# A nanobody against a YcfA family protein

The binder covers a largely hydrophobic stretch of β-strands and an adjoining loop on a YcfA family protein from the Parcubacteria group. All structures and binding changes here are computed predictions, not measurements.

Target sequence: MHSKLHSITARKLEKALLKDGFFVAHQRGSHKMFVKNNCVVILPMHDPSDSFRRKTLKNILDQASWTEEYLIDLIK

Starting nanobody: QVQLVESGGGVVQAGGSLRLSCAASGSTDNIVRMAWYRQAPGNVRRLVAAISTLDDIPNYEDSVRGRFTISRDNAENTVSLQMNSLKPEDTAIYYCNVLLLNLEYYEVSDSWGQGTQVTVSS

The predicted pose of the binder on its target:
Amino acid sequence: MHSKLHSITARKLEKALLKDGFFVAHQRGSHKMFVKNNCVVILPMHDPSDSFRRKTLKNILDQASWTEEYLIDLIK
Amino acid sequence: QVQLVESGGGVVQAGGSLRLSCAASGSTDNIVRMAWYRQAPGNVRRLVAAISTLDDIPNYEDSVRGRFTISRDNAENTVSLQMNSLKPEDTAIYYCNVLLLNLEYYEVSDSWGQGTQVTVSS
């Protein structure tokens, strides 16, 4: 995992998803569902300042079809 | 599961206006986005405008921004596209599209209208 992603917050991930053309399709409790074409990304947002464990971030990257480098470029 | 009926296409002079309408029926509870696409002869179908059913935030392709307005009727499952200052390059078949999110399986699918012809003469 790139060091720039160790503390990435739910807020930063949401901004990256919106920048990449996802839209918020549904919200249930603390979870937002983002959609782009046929891709669905489910983002837990119980605390906007929460950082994600490595496994959780990897799952989000897989859902979005992003590489770590692609996400780093989005958040610049 | 969702049927779409488009209306409002036709022939108009450059600089004129048209309003397209699309009514959705059937299993409409899962619709998360309503949109208009267009396809000019010899080209791929491209997004023109979309609107989220969660927050009604619109999104436009650059070439139509400021000339077209997408809107949705909150009480009905109807999306409209007001097209002003029409140009010959807007000539295309316009398609209504809805995006559905299945919350049981977290799956996305869409449904398409049959298309309505818009022809802008110079």

Numbering runs sequentially along each chain, without an antibody scheme. Mutations are always in the binder, and each design builds on the best design so far.

## 1. S52→A, L54→F, Y106→A

In CDR2, S52 grazes target F23 and V24, and L54 rests on V24. In CDR3, Y106 lies against target M33 and I42. With these mutations, predicted binding deteriorates versus the starting design. No reliable binding pose emerges, and the three effects cannot be separated.

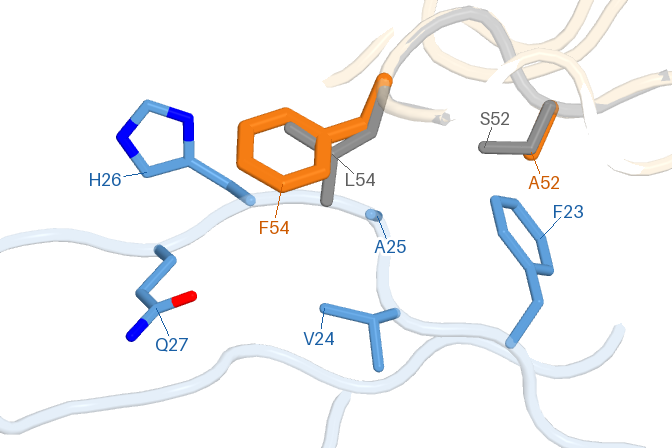
L54→F and S52→A overlaid on the earlier pose near target F23 and V24, with old side chains gray, new ones orange and target residues blue. Throughout, dashed lines are the polar contacts of just the one model drawn; the text counts only contacts that most of the models share.

## 2. L99→S

L99, in CDR3, sits against target F23. Introducing L99→S decreases predicted affinity. The binder has no dependable placement, suggesting that a small polar side chain cannot replace leucine against this aromatic ring.

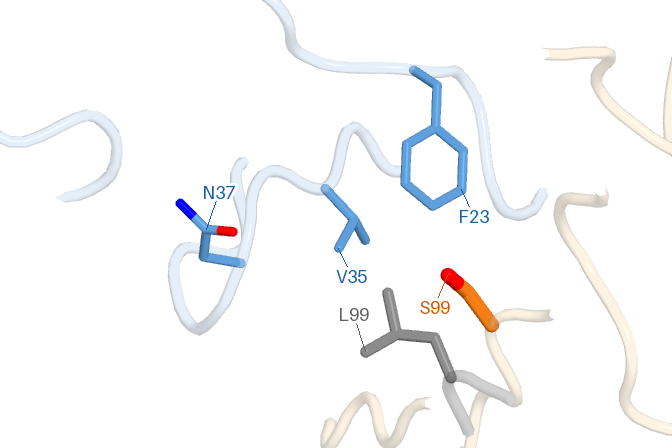
L99→S beside target F23, V35 and N37.

## 3. L101→P, Y106→F, V108→L

L101 brushes target A25, H26, M33 and V40. Y106 meets target M33 and I42, and V108 meets target V35 and N38. In this variant, predicted recognition is poorer than in the starting design. The pose is uncertain. Proline may distort CDR3, though its effect is not isolated.

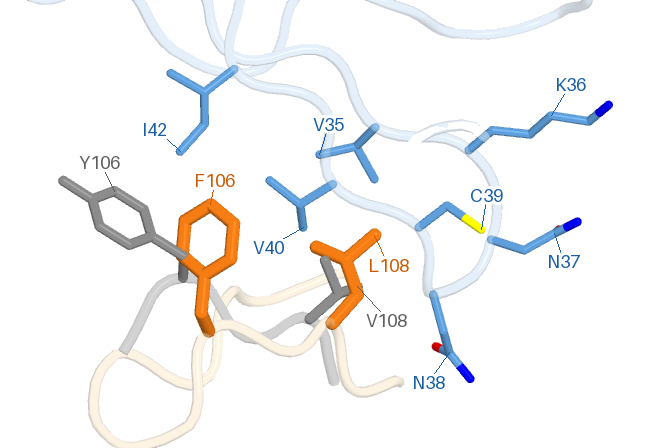
Y106→F and V108→L overlaid on the earlier pose near target V35, N38 and I42.

## 4. L54→N, L99→G, L101→M

L54 covers target V24, L99 covers target F23, and L101 skims the strands. With all three replaced, modelled binding falls below that of the start. No convincing complex forms, plausibly because asparagine and glycine give up hydrophobic contact.

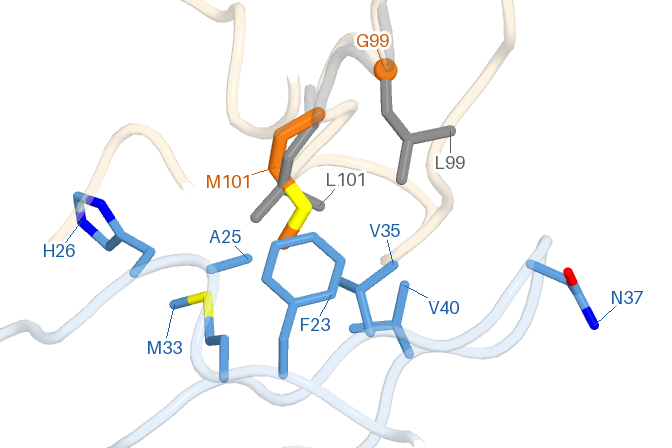
L101→M and L99→G overlaid on the earlier pose near target F23, M33 and V35.

## 5. L103→V, Y106→V

L103 touches target H26 and M33, while Y106 touches target M33 and I42. Introducing both valines increases predicted affinity, and they are carried forward.

V103 keeps the same partners, V106 meets target M33 and V40, and binder L101 gains contact with target V35. Smaller hydrophobic side chains may let CDR3 settle better against the strands, but neither mutation can take the credit alone.

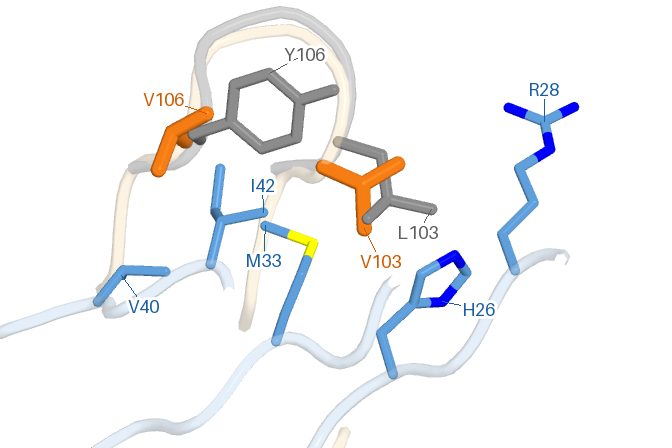
Y106→V and L103→V beside target H26, M33, V40 and I42.

## 6. R33→S, S52→H, L99→R

R33, in CDR1, and L99 both lean on target F23, which S52 grazes along with V24. Predicted recognition of the target is far poorer than in the best design so far. The binder finds no clear position, perhaps because its packing around target F23 is disturbed from several sides.

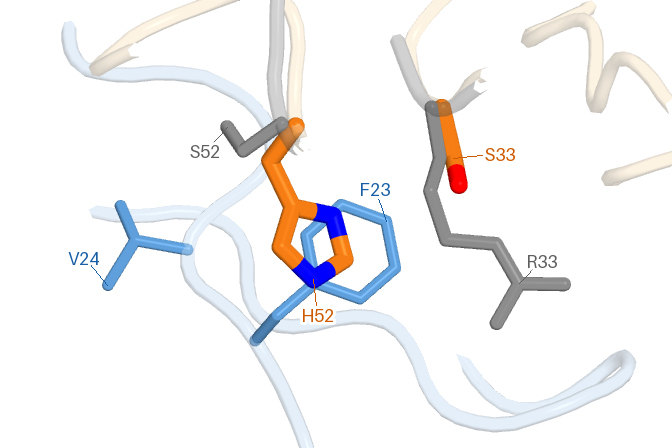
S52→H and R33→S overlaid on the earlier pose near target F23 and V24.

## 7. V32→H, L54→G, V103→L

V32, in CDR1, contacts target F23 and A25. L54 contacts target V24, and V103 contacts target H26 and M33. With these mutations, computed binding deteriorates sharply. No trustworthy pose remains. A polar ring at 32 and a missing side chain at 54 could both spoil hydrophobic packing.

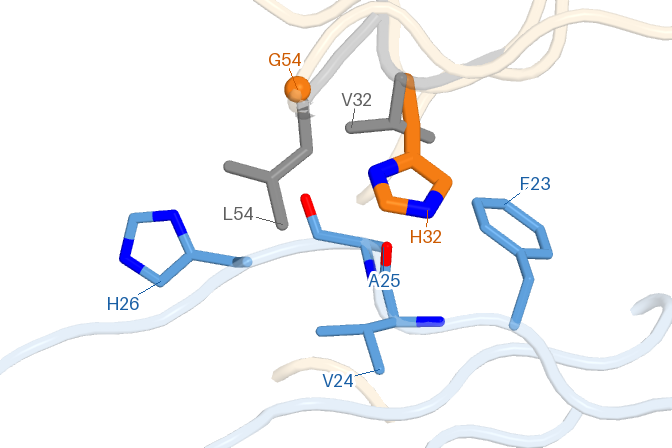
V32→H and L54→G overlaid on the earlier pose near target F23, V24 and A25.

## 8. S52→G, V103→L, V108→I

S52 lightly touches target F23 and V24, V103 rests on target H26 and M33, and V108 on target V35 and N38. Introducing these mutations lowers predicted affinity.

G52 grazes only target F23, L103 keeps both partners, and I108 trades target N38 for V40. Binder L54 gains target H26, but L101 loses target V35 and V106 loses target M33. The larger side chains may shift CDR3 out of its closer fit.

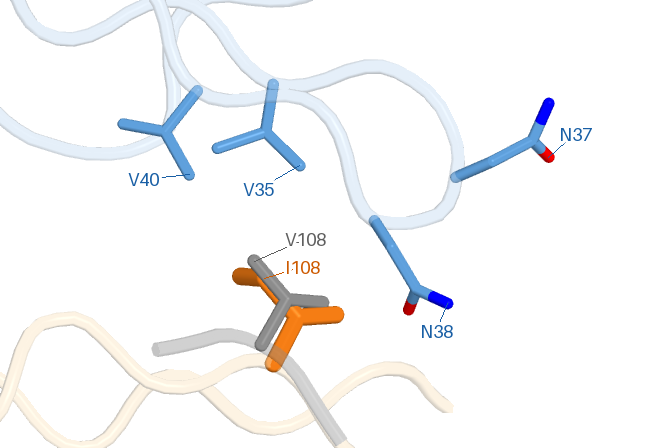
V108→I beside target V35, N38 and V40.

## 9. V103→N

V103 lies against target H26 and M33. In the V103→N variant, predicted recognition is far poorer than in the best design so far. The complex is no longer placed reliably. Asparagine is close to valine in size, so the likely problem is a polar amide where nonpolar contact is preferred.

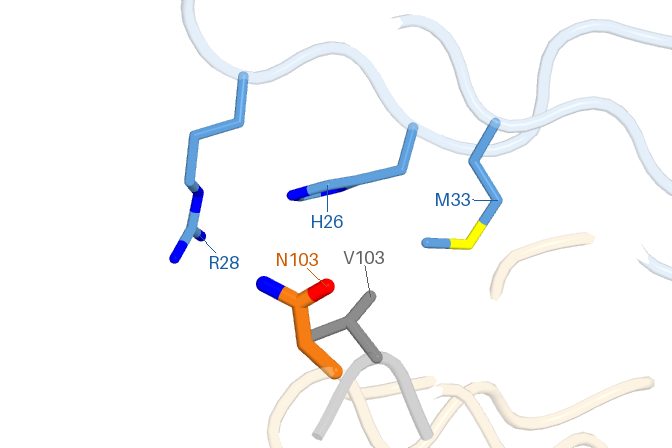
V103→N beside target H26, R28 and M33.

## 10. V32→I, L99→V

V32 and L99 share target F23, and V32 also reaches target A25. With this pair, modelled binding deteriorates greatly. No firm pose results. Both replacements are hydrophobic, which suggests that shape also matters at one or both positions.

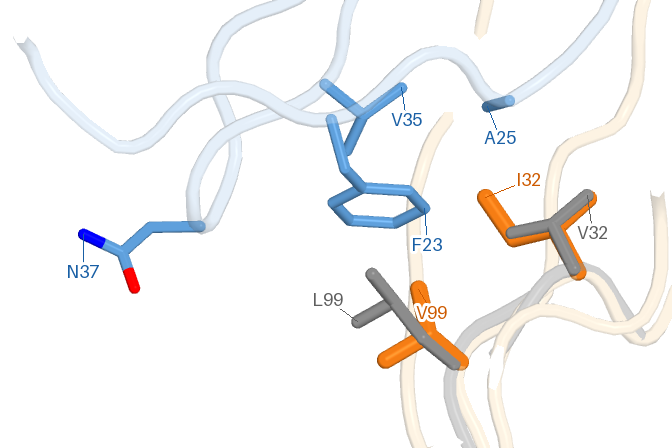
V32→I and L99→V beside target F23, A25 and V35.

## 11. T53→V

T53, in CDR2, has no consistent contact with the target. Introducing T53→V increases predicted affinity, and the mutation is kept.

V53 makes no steady contact either, but its neighbours gain some: S52 hydrogen-bonds to the backbone of target V24, and L54 reaches target H26. Replacing a hydroxyl with a methyl group probably acts indirectly, by adjusting how CDR2 sits.

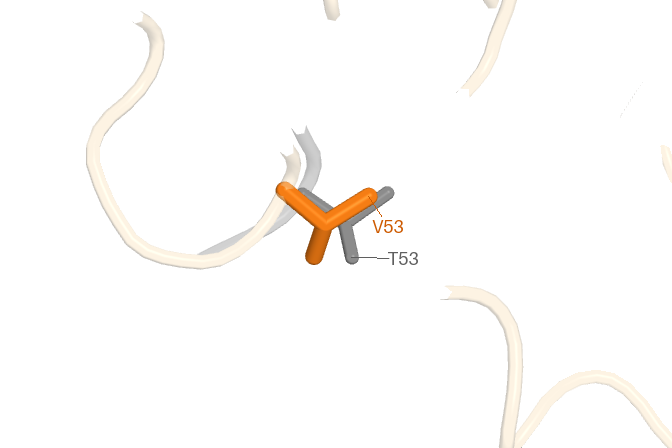
T53→V, with no target residue close enough to draw.

## 12. I57→A, N102→D, V106→A

I57 and N102 make no lasting target contact, while V106 touches target M33 and V40. This variant's predicted recognition is poorer than that of the best design so far.

A57 and D102 remain without steady contacts, A106 keeps only target V40, and binder S52 loses its hydrogen bond. These changes do not reveal which mutation is responsible.

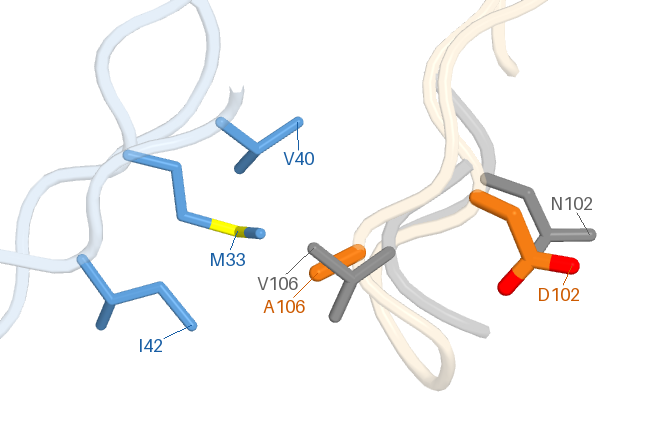
V106→A and N102→D with target M33, V40 and I42.

## 13. V32→S, L54→V, V103→I

V32 meets target F23 and A25, L54 meets target V24 and H26, and V103 meets target H26 and M33. With these mutations, computed binding weakens.

S32 loses target F23, V54 trades target H26 for A25, and I103 keeps its partners. Binder D55 and L101 gain target V24 and A25 respectively, while V108 loses target V35. The lost packing may outweigh the gains.

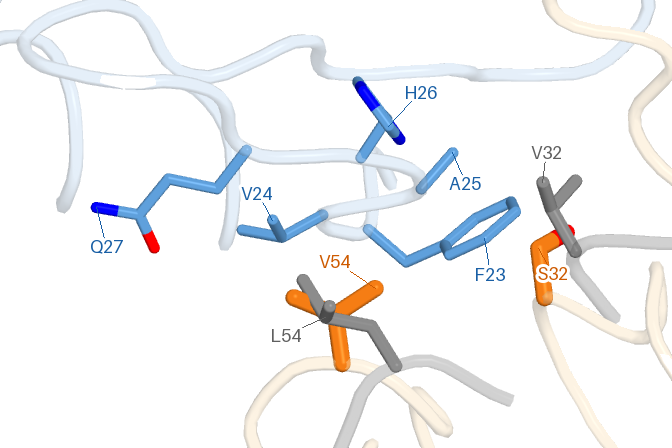
L54→V and V32→S beside target F23, V24, A25 and H26.

## 14. S52→Y

S52 hydrogen-bonds to the backbone of target V24. Introducing S52→Y greatly decreases predicted affinity. No credible pose is found, most likely because tyrosine is too bulky this close to the target strand.

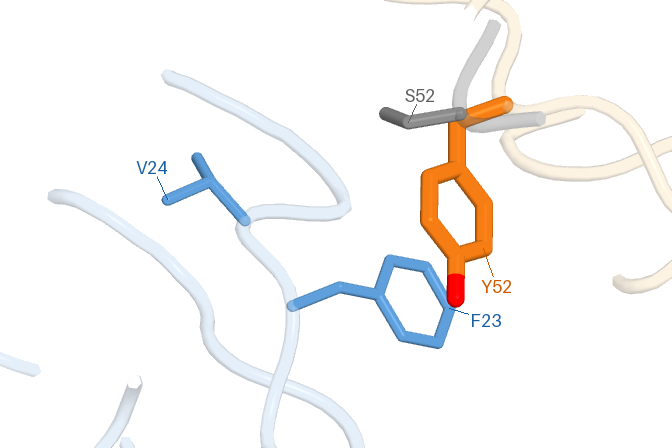
S52→Y beside target F23 and V24.

## 15. S52→A, V106→A, D110→E

S52 bonds to the target V24 backbone, V106 touches target M33 and V40, and D110 in CDR3 has no stable target contact. In this variant, predicted recognition improves over the best design so far, and all three mutations are carried forward.

A52 only brushes target F23 and V24, A106 keeps just target V40, and E110 gains no steady partner. The contacts do not explain the gain, though the serine hydrogen bond appears dispensable. Both alanines also occur in earlier, poorer designs, so the accompanying residues seem to matter.

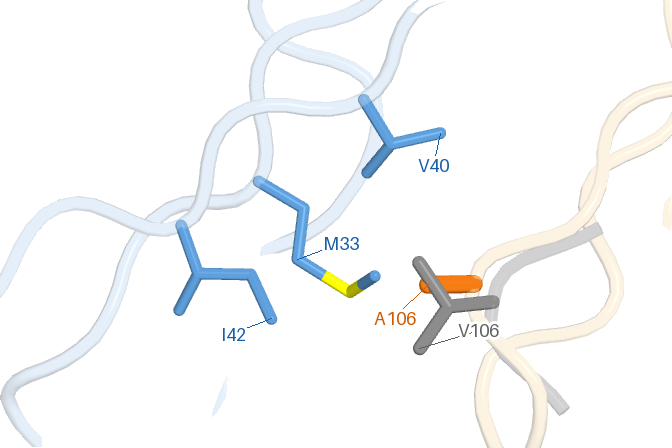
V106→A beside target M33, V40 and I42.

## 16. V32→M, A106→V, V108→S

V32 rests on target F23 and A25, A106 on target V40, and V108 on target V35 and N38. With these mutations, predicted binding deteriorates severely. The pose is unresolved. Valine at 106 is tolerated in earlier designs, so crowding at 32 or polarity at 108 is the likelier cause.

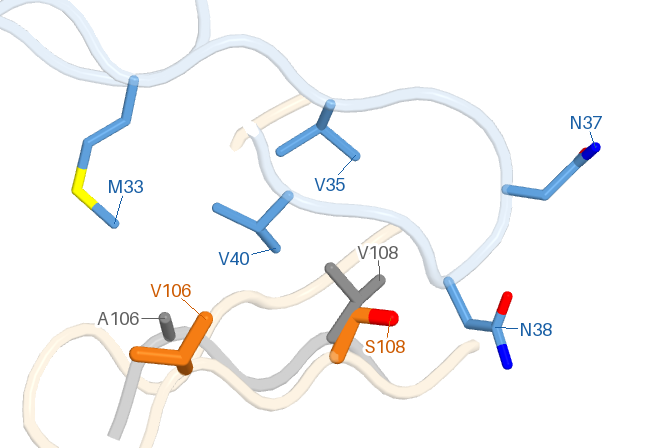
A106→V and V108→S overlaid on the earlier pose near target V35, N38 and V40.

## 17. A52→E, L99→F, V103→I

A52 skims target F23 and V24, L99 touches target F23, and V103 touches target H26 and M33. Introducing these mutations decreases predicted affinity.

E52 presses on target F23, F99 spans target F23, V35 and N37, and I103 keeps its partners, but binder V108 loses target N38. The added bulk or charge may cost more than the broader contact brings.

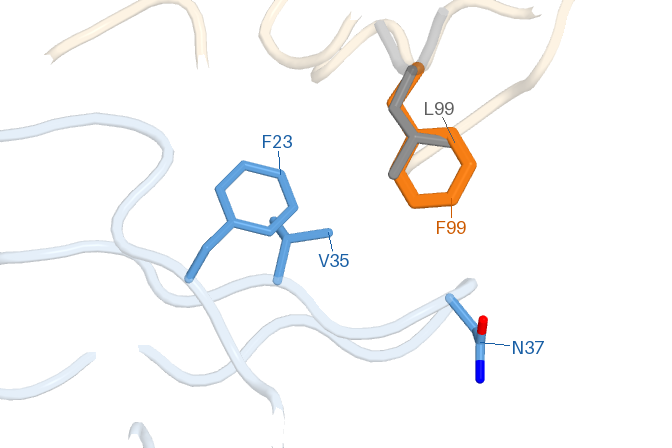
L99→F beside target F23, V35 and N37.

## What this target wants from a binder

The best design overall is design 15, which carries S52→A, T53→V, L103→V, Y106→A and D110→E. Its predicted binding is far better than that of the start, with moderate confidence in the modelled interface.

Final nanobody: QVQLVESGGGVVQAGGSLRLSCAASGSTDNIVRMAWYRQAPGNVRRLVAAIAVLDDIPNYEDSVRGRFTISRDNAENTVSLQMNSLKPEDTAIYYCNVLLLNVEYAEVSESWGQGTQVTVSS

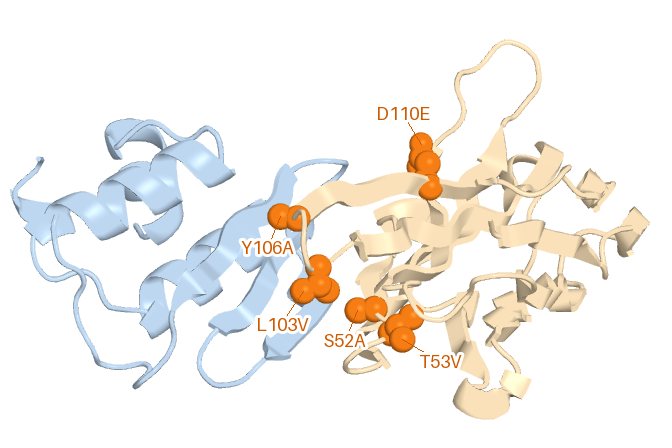
The final complex, with the target pale blue, the binder pale orange and side chains that differ from the start as orange spheres.

The predictions favor closely fitted, mostly hydrophobic packing across the strands. Binder V32, R33 and L99 gather around target F23, and L54 covers target V24 and H26. Further along CDR3, L101 meets target M33 and V35, V103 meets target H26 and M33, A106 meets target V40, and V108 meets target V35 and N38.

Single mutations give the clearest preferences: leucine over serine at 99, valine over asparagine at 103, a small residue over tyrosine at 52, and valine over threonine at 53, just outside the interface. Combined mutations suggest, less firmly, keeping valine at 32 and 108, arginine at 33, leucine at 54 and 101, and a small nonpolar residue at 106. The predictions disfavor polar replacements at the aliphatic contacts and extra bulk around target F23, where even conservative swaps call for caution.